# Designing a nanobody against a Bosea DUF6894 protein

The target is a DUF6894 domain-containing protein from Bosea.

Target sequence: MPRYRFITNNGGDHAVEIECQDDKVAREEARKAFAEAAHDALVDADDFEMTMTVEAKGKVIYRARFSFDGGDVN

Starting nanobody, numbered sequentially along the chain: QVQLVESGGGLVQPGGSLRLSCAASGSKPSLMDSGWYRQAPGKQRELVAHILWTKLKSYADSVKGRFTISRDNAKNTVYLQMNSLKPEDTAVYYCNEYRSSSSSGTVDVDNGDGSWGQGTQVTVSS

Predicted complex (target, then binder):
């Protein structure tokens, strides 16, 4: 199966190579992982920025950005 | 800093299952990448599985389909579920936590940011 490079950034780069059947599956995995990470960040933090990029043989096939700025008002 | 404690190792028959745990303290685990490694006698330590803070997962080819890495952020614990165990899986298993992964997509065990546990022995034998 083809290998895809998943690069996430939350203030530092995090990369992993994952085998996926095709580009469509790789994008679906990226979207799911990004959504889960955003959910976890919202539960635990008031300020957060993150990005995700997926590459197939050096070509970007998916990109996402999430930014959150919240907090209690007293 | 981060202190890691591996547990769950033991003696099991071929085809059996074990669940390893890596409990962490003193850090914000939701922002750390984690990995499981193993070292058999006379061999170099090798990557088994890793999980990014985003919960993206990768496995060594030798364990793909048999092992599953997971993380419970509430318990600050990373798990390795090992099914269909084989004698060649016999090794000391170590967990590690990192702030970043290498650009090549593999976790660099010589990264100065990583923390290691003491290891837990897994023996697969009749």

Every structure and outcome here is a computed prediction, and none has been measured in an experiment.

## Trial 1

Q: Together, K28->N and S100->D in the binder would impair recognition of the target. True?

A: Not true; recognition is predicted to improve. The starting design cannot be placed reliably on the target, but this variant can. In CDR3, D100 rests against target G12 and hydrogen-bonds to the backbone of target D13, while N28 in CDR1 makes no lasting contact. That suggests D100 matters more, though neither substitution is tested alone. This variant becomes the reference, the best design so far, on which the next trial builds.

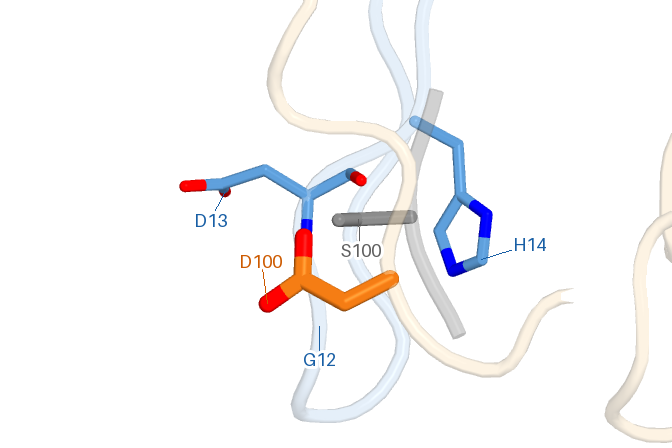
S100->D beside target G12, D13 and H14, with the old side chain gray, the new one orange and target residues blue. In every panel, a dashed line is a polar contact in that particular model; only those that persist from model to model count as bonds in the text.

## Trial 2

Q: Would you expect S30->R to destabilise the binder–target complex?

A: No, the complex is predicted to be stabilised. Serine at this CDR1 position hydrogen-bonds to target D44. Arginine lies against target D40 and D44 and forms a salt bridge with D44, so its reach and positive charge plausibly suit this acidic patch. Binder S101 also gains a backbone hydrogen bond with target A15. R30 joins the reference.

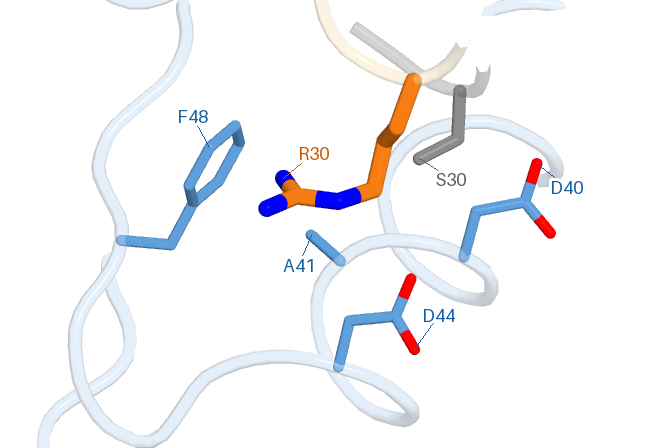
S30->R with target D40, A41, D44 and F48.

## Trial 3

Q: What happens to binding of the target when the binder carries S104->G?

A: Predicted binding stays about level. S104 in CDR3 has no persistent partner, whereas the glycine backbone hydrogen-bonds to target R5. Meanwhile, the backbone bond between binder S101 and target A15 disappears, so gain and loss may cancel. The reference keeps S104.

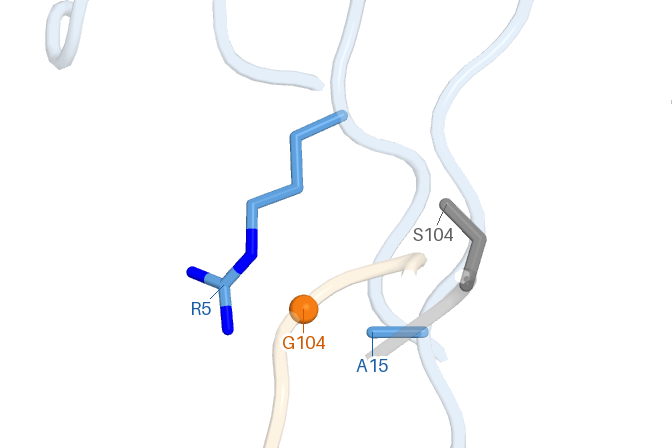
S104->G near target R5 and A15, with the old binder laid onto the new pose.

## Trial 4

Q: V109->D would impair recognition of the target. True?

A: Not true; modelled recognition holds roughly steady. Neither valine nor aspartate at this CDR3 position stays in contact with the target, which may be why the added charge matters little. Binder S101 still hydrogen-bonds to the backbone of target A15, though no longer through its own backbone. The reference is unchanged.

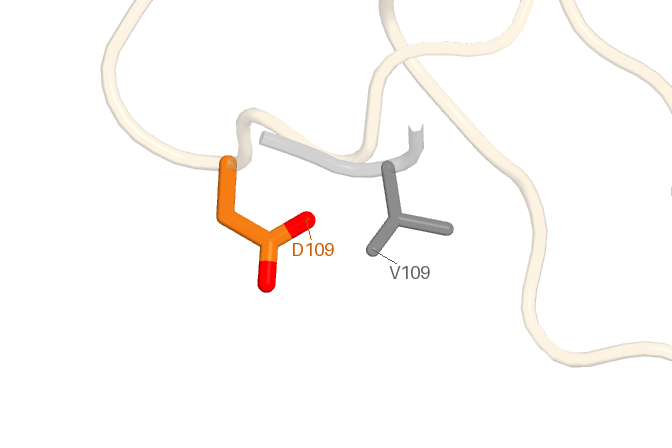
V109->D, with no target residue close enough to be drawn.

## Trial 5

Q: Would you expect Y98->Q to destabilise the complex?

A: No, computed stability stays about the same. Neither the aromatic ring nor the smaller amide engages the target from this CDR3 position, so the interface seems to have little use for either. The reference keeps Y98.

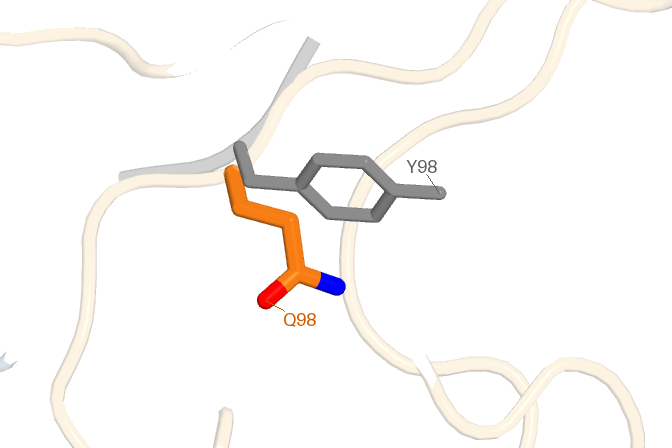
Y98->Q, with no target residue near enough to show.

## Trial 6

Q: What happens to binding when the binder carries S101->R?

A: Binding is predicted to deteriorate. S101 in CDR3 pairs its backbone with those of target D13 and A15. Arginine keeps only the D13 pairing, and binder D100 no longer lies against D13. The A15 pairing is lost without net cost in trial 3, so the penalty may reflect a wider disturbance of the loop by the bulky side chain. The substitution is dropped.

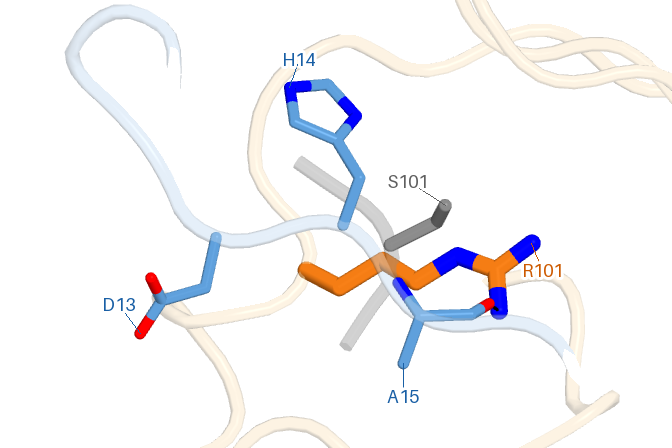
S101->R with target D13, H14 and A15.

## Trial 7

Q: Combining R30->K, D33->N and K57->R would impair recognition. True?

A: True, predicted recognition is severely impaired, and no dependable binding arrangement emerges. In the reference, R30 forms its salt bridge with target D44, D33 in CDR1 touches and hydrogen-bonds to target H14, and K57 in CDR2 only grazes target I18. The substitutions look conservative, but lysine lacks arginine's broad charged group and asparagine lacks aspartate's charge. Either could matter, and the blame cannot be divided. None is kept.

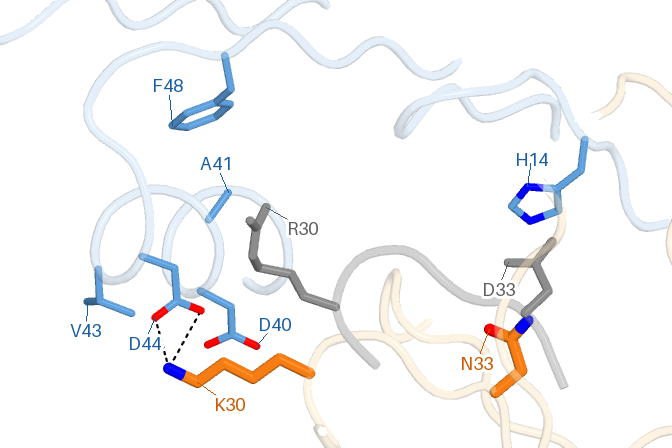
R30->K and D33->N with target H14, D40, D44 and F48.

## Trial 8

Q: Would you expect R30->K, K55->P and L56->Y together to destabilise the complex?

A: Yes, the complex is predicted to be greatly destabilised, leaving the binder's position uncertain. Besides altering R30, this trial removes the CDR2 salt bridge from K55 to target E36 and replaces L56, which nestles against target F6, I18 and A33. Proline may distort the loop and tyrosine may crowd that hydrophobic site, but neither effect is isolated. The reference stands.

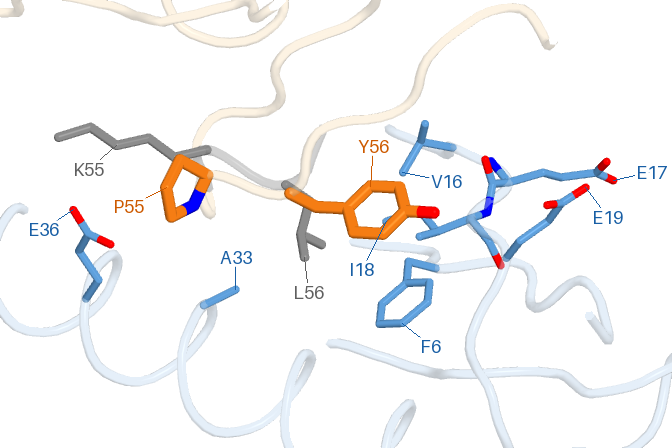
L56->Y and K55->P near target F6, I18, A33 and E36, with the variant laid onto the earlier design's pose.

## Trial 9

Q: What happens to binding with R30->W and D100->R?

A: Computed binding deteriorates sharply, and the binder has no convincing placement. Tryptophan cannot replace the salt bridge to target D44. Arginine at 100 might seem attractive, since D100 sits near the like-charged target D13, but the aspartate also hydrogen-bonds to that residue's backbone. Losing either interaction could contribute. Both substitutions are discarded.

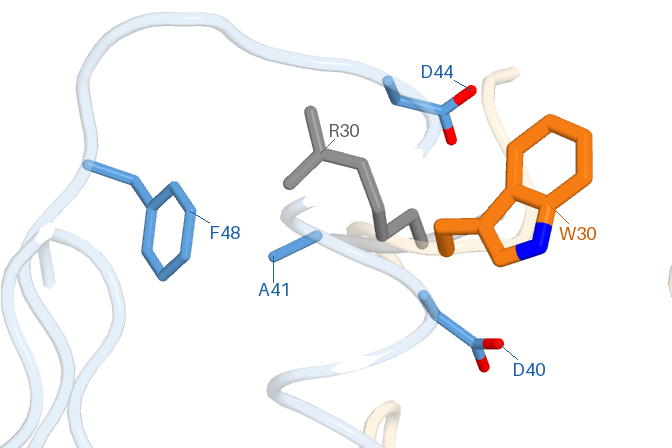
R30->W with target D40, A41, D44 and F48.

## Trial 10

Q: S101->R with S103->R would impair recognition. True?

A: True, recognition is expected to suffer. As in trial 6, R101 loses the backbone pairing with target A15, and binder D100 stops resting on target D13. S103 in CDR3 only brushes target R5 and A15, while R103 brings a positive charge close to R5. Repulsion is plausible, although R101 is already unfavorable alone. Neither is carried forward.

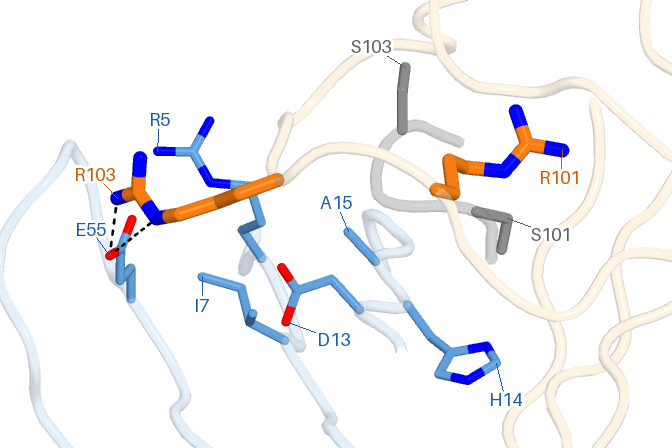
S101->R and S103->R with target R5, D13, H14 and A15.

## Trial 11

Q: Would you expect R30->E with S104->K to destabilise the complex?

A: Yes, modelled stability falls steeply, and the binder cannot be positioned with confidence. Glutamate puts a negative charge where R30 meets target D40 and D44, probably turning attraction into repulsion. S104 has no regular contact to lose, but lysine there could cause trouble of its own. The reference stays as it is.

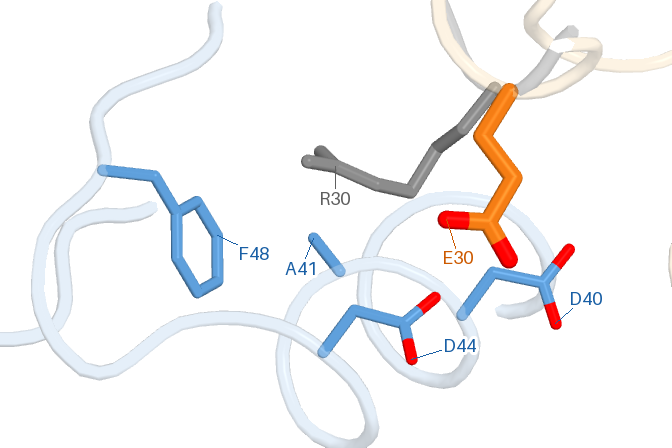
R30->E with target D40, A41, D44 and F48.

## Trial 12

Q: What happens to binding when CDR2 carries T54->F and L56->Y?

A: Predicted binding becomes far worse, with no trustworthy structure for the complex. In the reference, T54 sits against target T8, and L56 against target F6, I18 and A33. Aromatic rings may be too large for these sites. Y56 also appears in trial 8, but never alone, so its share is unknown. Neither substitution is kept.

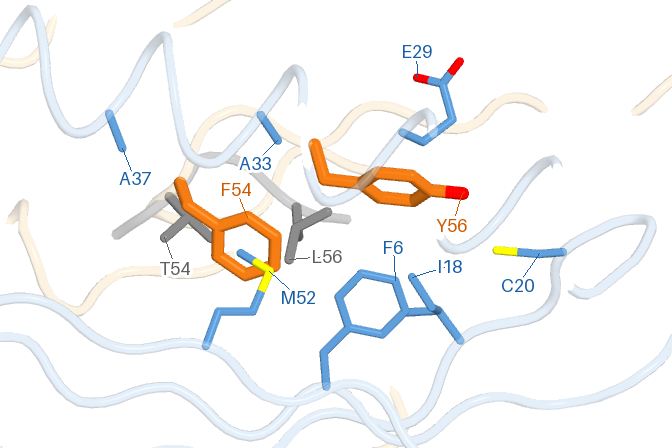
L56->Y and T54->F with target F6, I18, A33, A37 and M52.

## Trial 13

Q: L31->N with T54->L would impair recognition. True?

A: True, computed recognition is badly impaired, and no clear binding mode remains. L31 in CDR1 leans on target F48 while its backbone hydrogen-bonds to target N10. Polar asparagine is probably a poor partner for the F48 ring, and leucine may overfill the space T54 occupies beside target T8. Either or both could be responsible. The reference is retained.

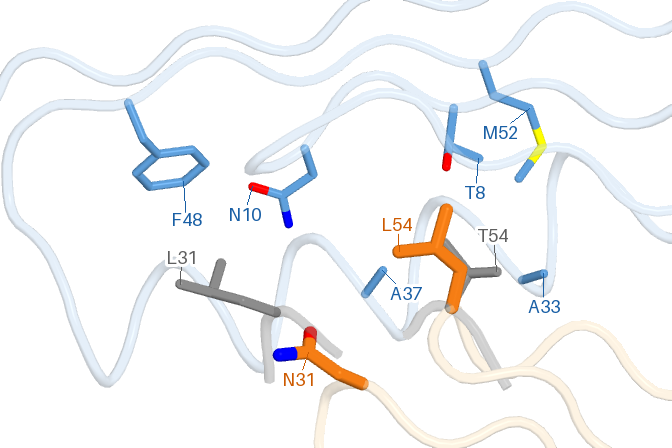
T54->L and L31->N with target T8, N10, A33, A37 and F48.

## Trial 14

Q: Would you expect S58->L, Y98->Q and S102->G together to destabilise the complex?

A: No, the modelled complex is stabilised. S58 in CDR2 only skims target V16 and E17, whereas leucine makes hydrophobic contact with V16. In CDR3, the backbone bond from S102 to target R5 gives way to pairing between G102 and the backbone of target D13, H14 and A15, while binder S101 loses its A15 bond. Glycine's flexibility may let the loop settle along this strand. Position 98 still has no steady partner. L58 and G102 are the likelier contributors, and all three substitutions enter the reference.

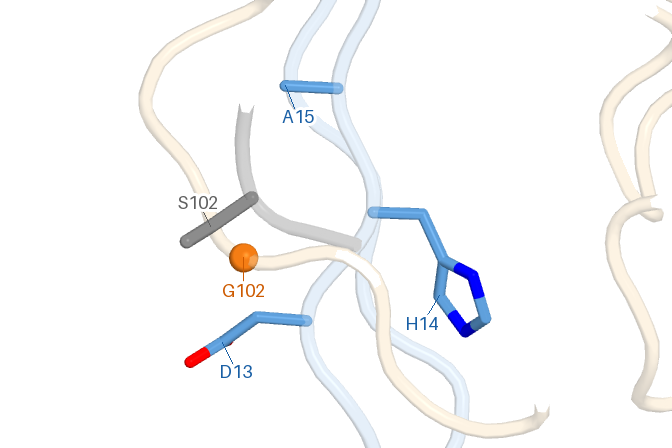
S102->G with target D13, H14 and A15.

## Trial 15

Q: What happens to binding with L31->F and G102->S?

A: Binding is predicted to deteriorate greatly, and the binder's placement becomes unreliable. Phenylalanine adds bulk where L31 meets target F48, and serine may hinder the backbone pairing of G102 with target D13, H14 and A15. Earlier references dock with S102, which casts suspicion on F31 without proving the case. Both are set aside.

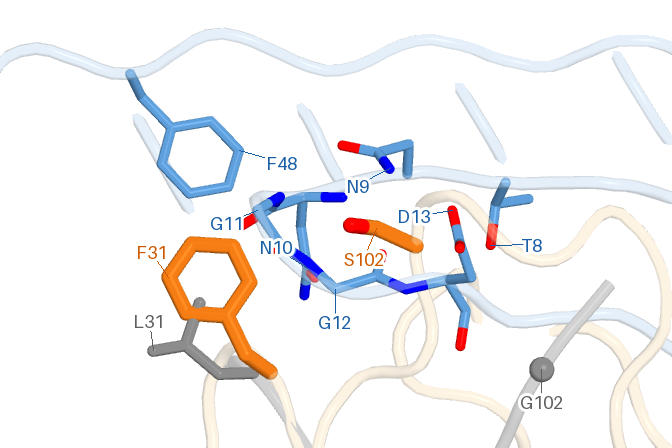
G102->S and L31->F near target N10, D13 and F48, with the variant laid onto the earlier design's pose.

## Trial 16

Q: L56->N with G105->E would impair recognition. True?

A: True, modelled recognition is far poorer, with no well-defined complex. Asparagine puts a polar group where L56 meets the hydrophobic target residues F6, I18 and A33. In this reference, G105 in CDR3 pairs its backbone with target E17, and glutamate could both restrict that backbone and repel E17. The trial cannot separate these explanations. The reference holds.

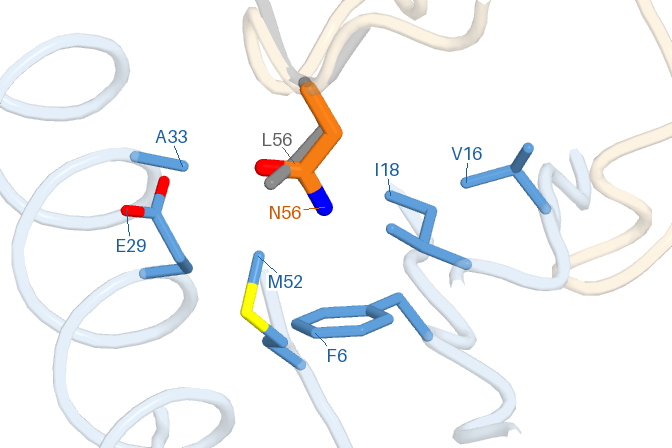
L56->N near target F6, I18 and A33, with the variant laid onto the earlier design's pose.

## Trial 17

Q: Would you expect T54->V with D108->G to destabilise the complex?

A: No, predicted stability improves. T54 rests only on target T8, while valine, similar in size but with a methyl replacing the hydroxyl, also meets target A33 and A37. A compact nonpolar side chain seems to suit these helix alanines. Binder K55 loses its close packing with target E36 but keeps the salt bridge. Position 108 in CDR3 has no lasting contact before or after, though an indirect contribution is possible. Both substitutions join the reference.

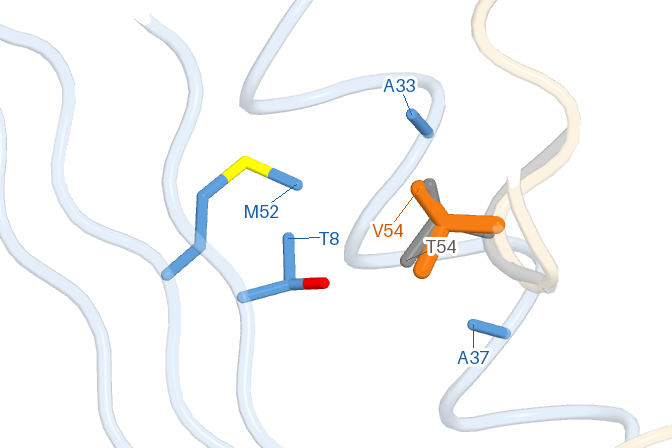
T54->V with target T8, A33, A37 and M52.

## Trial 18

Q: What happens to binding when this reference carries both S104->G and V109->D?

A: Computed binding deteriorates. Contacts at the substituted positions do not explain it: residue 104 keeps the backbone bond to target R5 that serine now makes, and residue 109 remains unengaged. Elsewhere, binder G102 loses its pairing with target D13 and A15, and binder L52 loses contact with A15. New hydrogen bonds from binder S101 to target D13 and binder V107 to target A15 apparently do not compensate. Each substitution is neutral alone in an earlier reference, so the combination or the changed background may shift CDR3. Neither is kept.

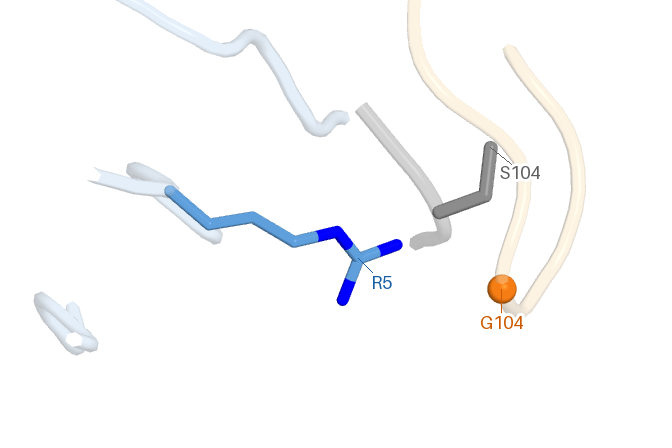
S104->G with target R5.

## What this target wants from a binder

The best design overall comes from trial 17 and is predicted to bind far better than the start, with a confidently modelled interface. It carries K28->N, S30->R, T54->V, S58->L, Y98->Q, S100->D, S102->G and D108->G.

Final sequence: QVQLVESGGGLVQPGGSLRLSCAASGSNPRLMDSGWYRQAPGKQRELVAHILWVKLKLYADSVKGRFTISRDNAKNTVYLQMNSLKPEDTAVYYCNEQRDSGSSGTVGVDNGDGSWGQGTQVTVSS

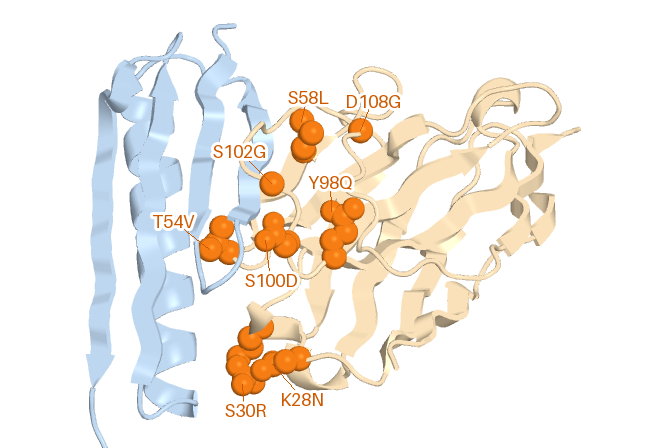
The whole final complex, with the target pale blue, the binder pale orange and side chains that differ from the start as orange spheres.

The predictions favor a closely fitted hydrophobic CDR2: compact V54 against target T8, A33 and A37, L56 against target F6 and A33, and L52 and L58 against target V16. Binder W53, never varied, hydrogen-bonds to target T8 and spans a broad surface including target H14, F48 and M50. In CDR1, they favor leucine at 31 beside target F48.

Around this core, they favor arginine at binder position 30 for target D44. The best model also pairs binder D33 with target H14, binder K55 with target E36, binder R99 with target N10, and the binder's framework K64 with target E19, although none of these is tested alone. CDR3 works largely through backbone hydrogen bonds, and the favored loop has aspartate at 100, serine at 101 and glycine at 102 along target D13 to A15, with the backbone of S104 reaching target R5.

The predictions disfavor arginine at binder position 101. With less certainty, because the evidence comes from combined substitutions, they also argue against negative charge at 30, positive charge near target R5, large side chains at 54, and aromatic or polar replacements for L31 and L56.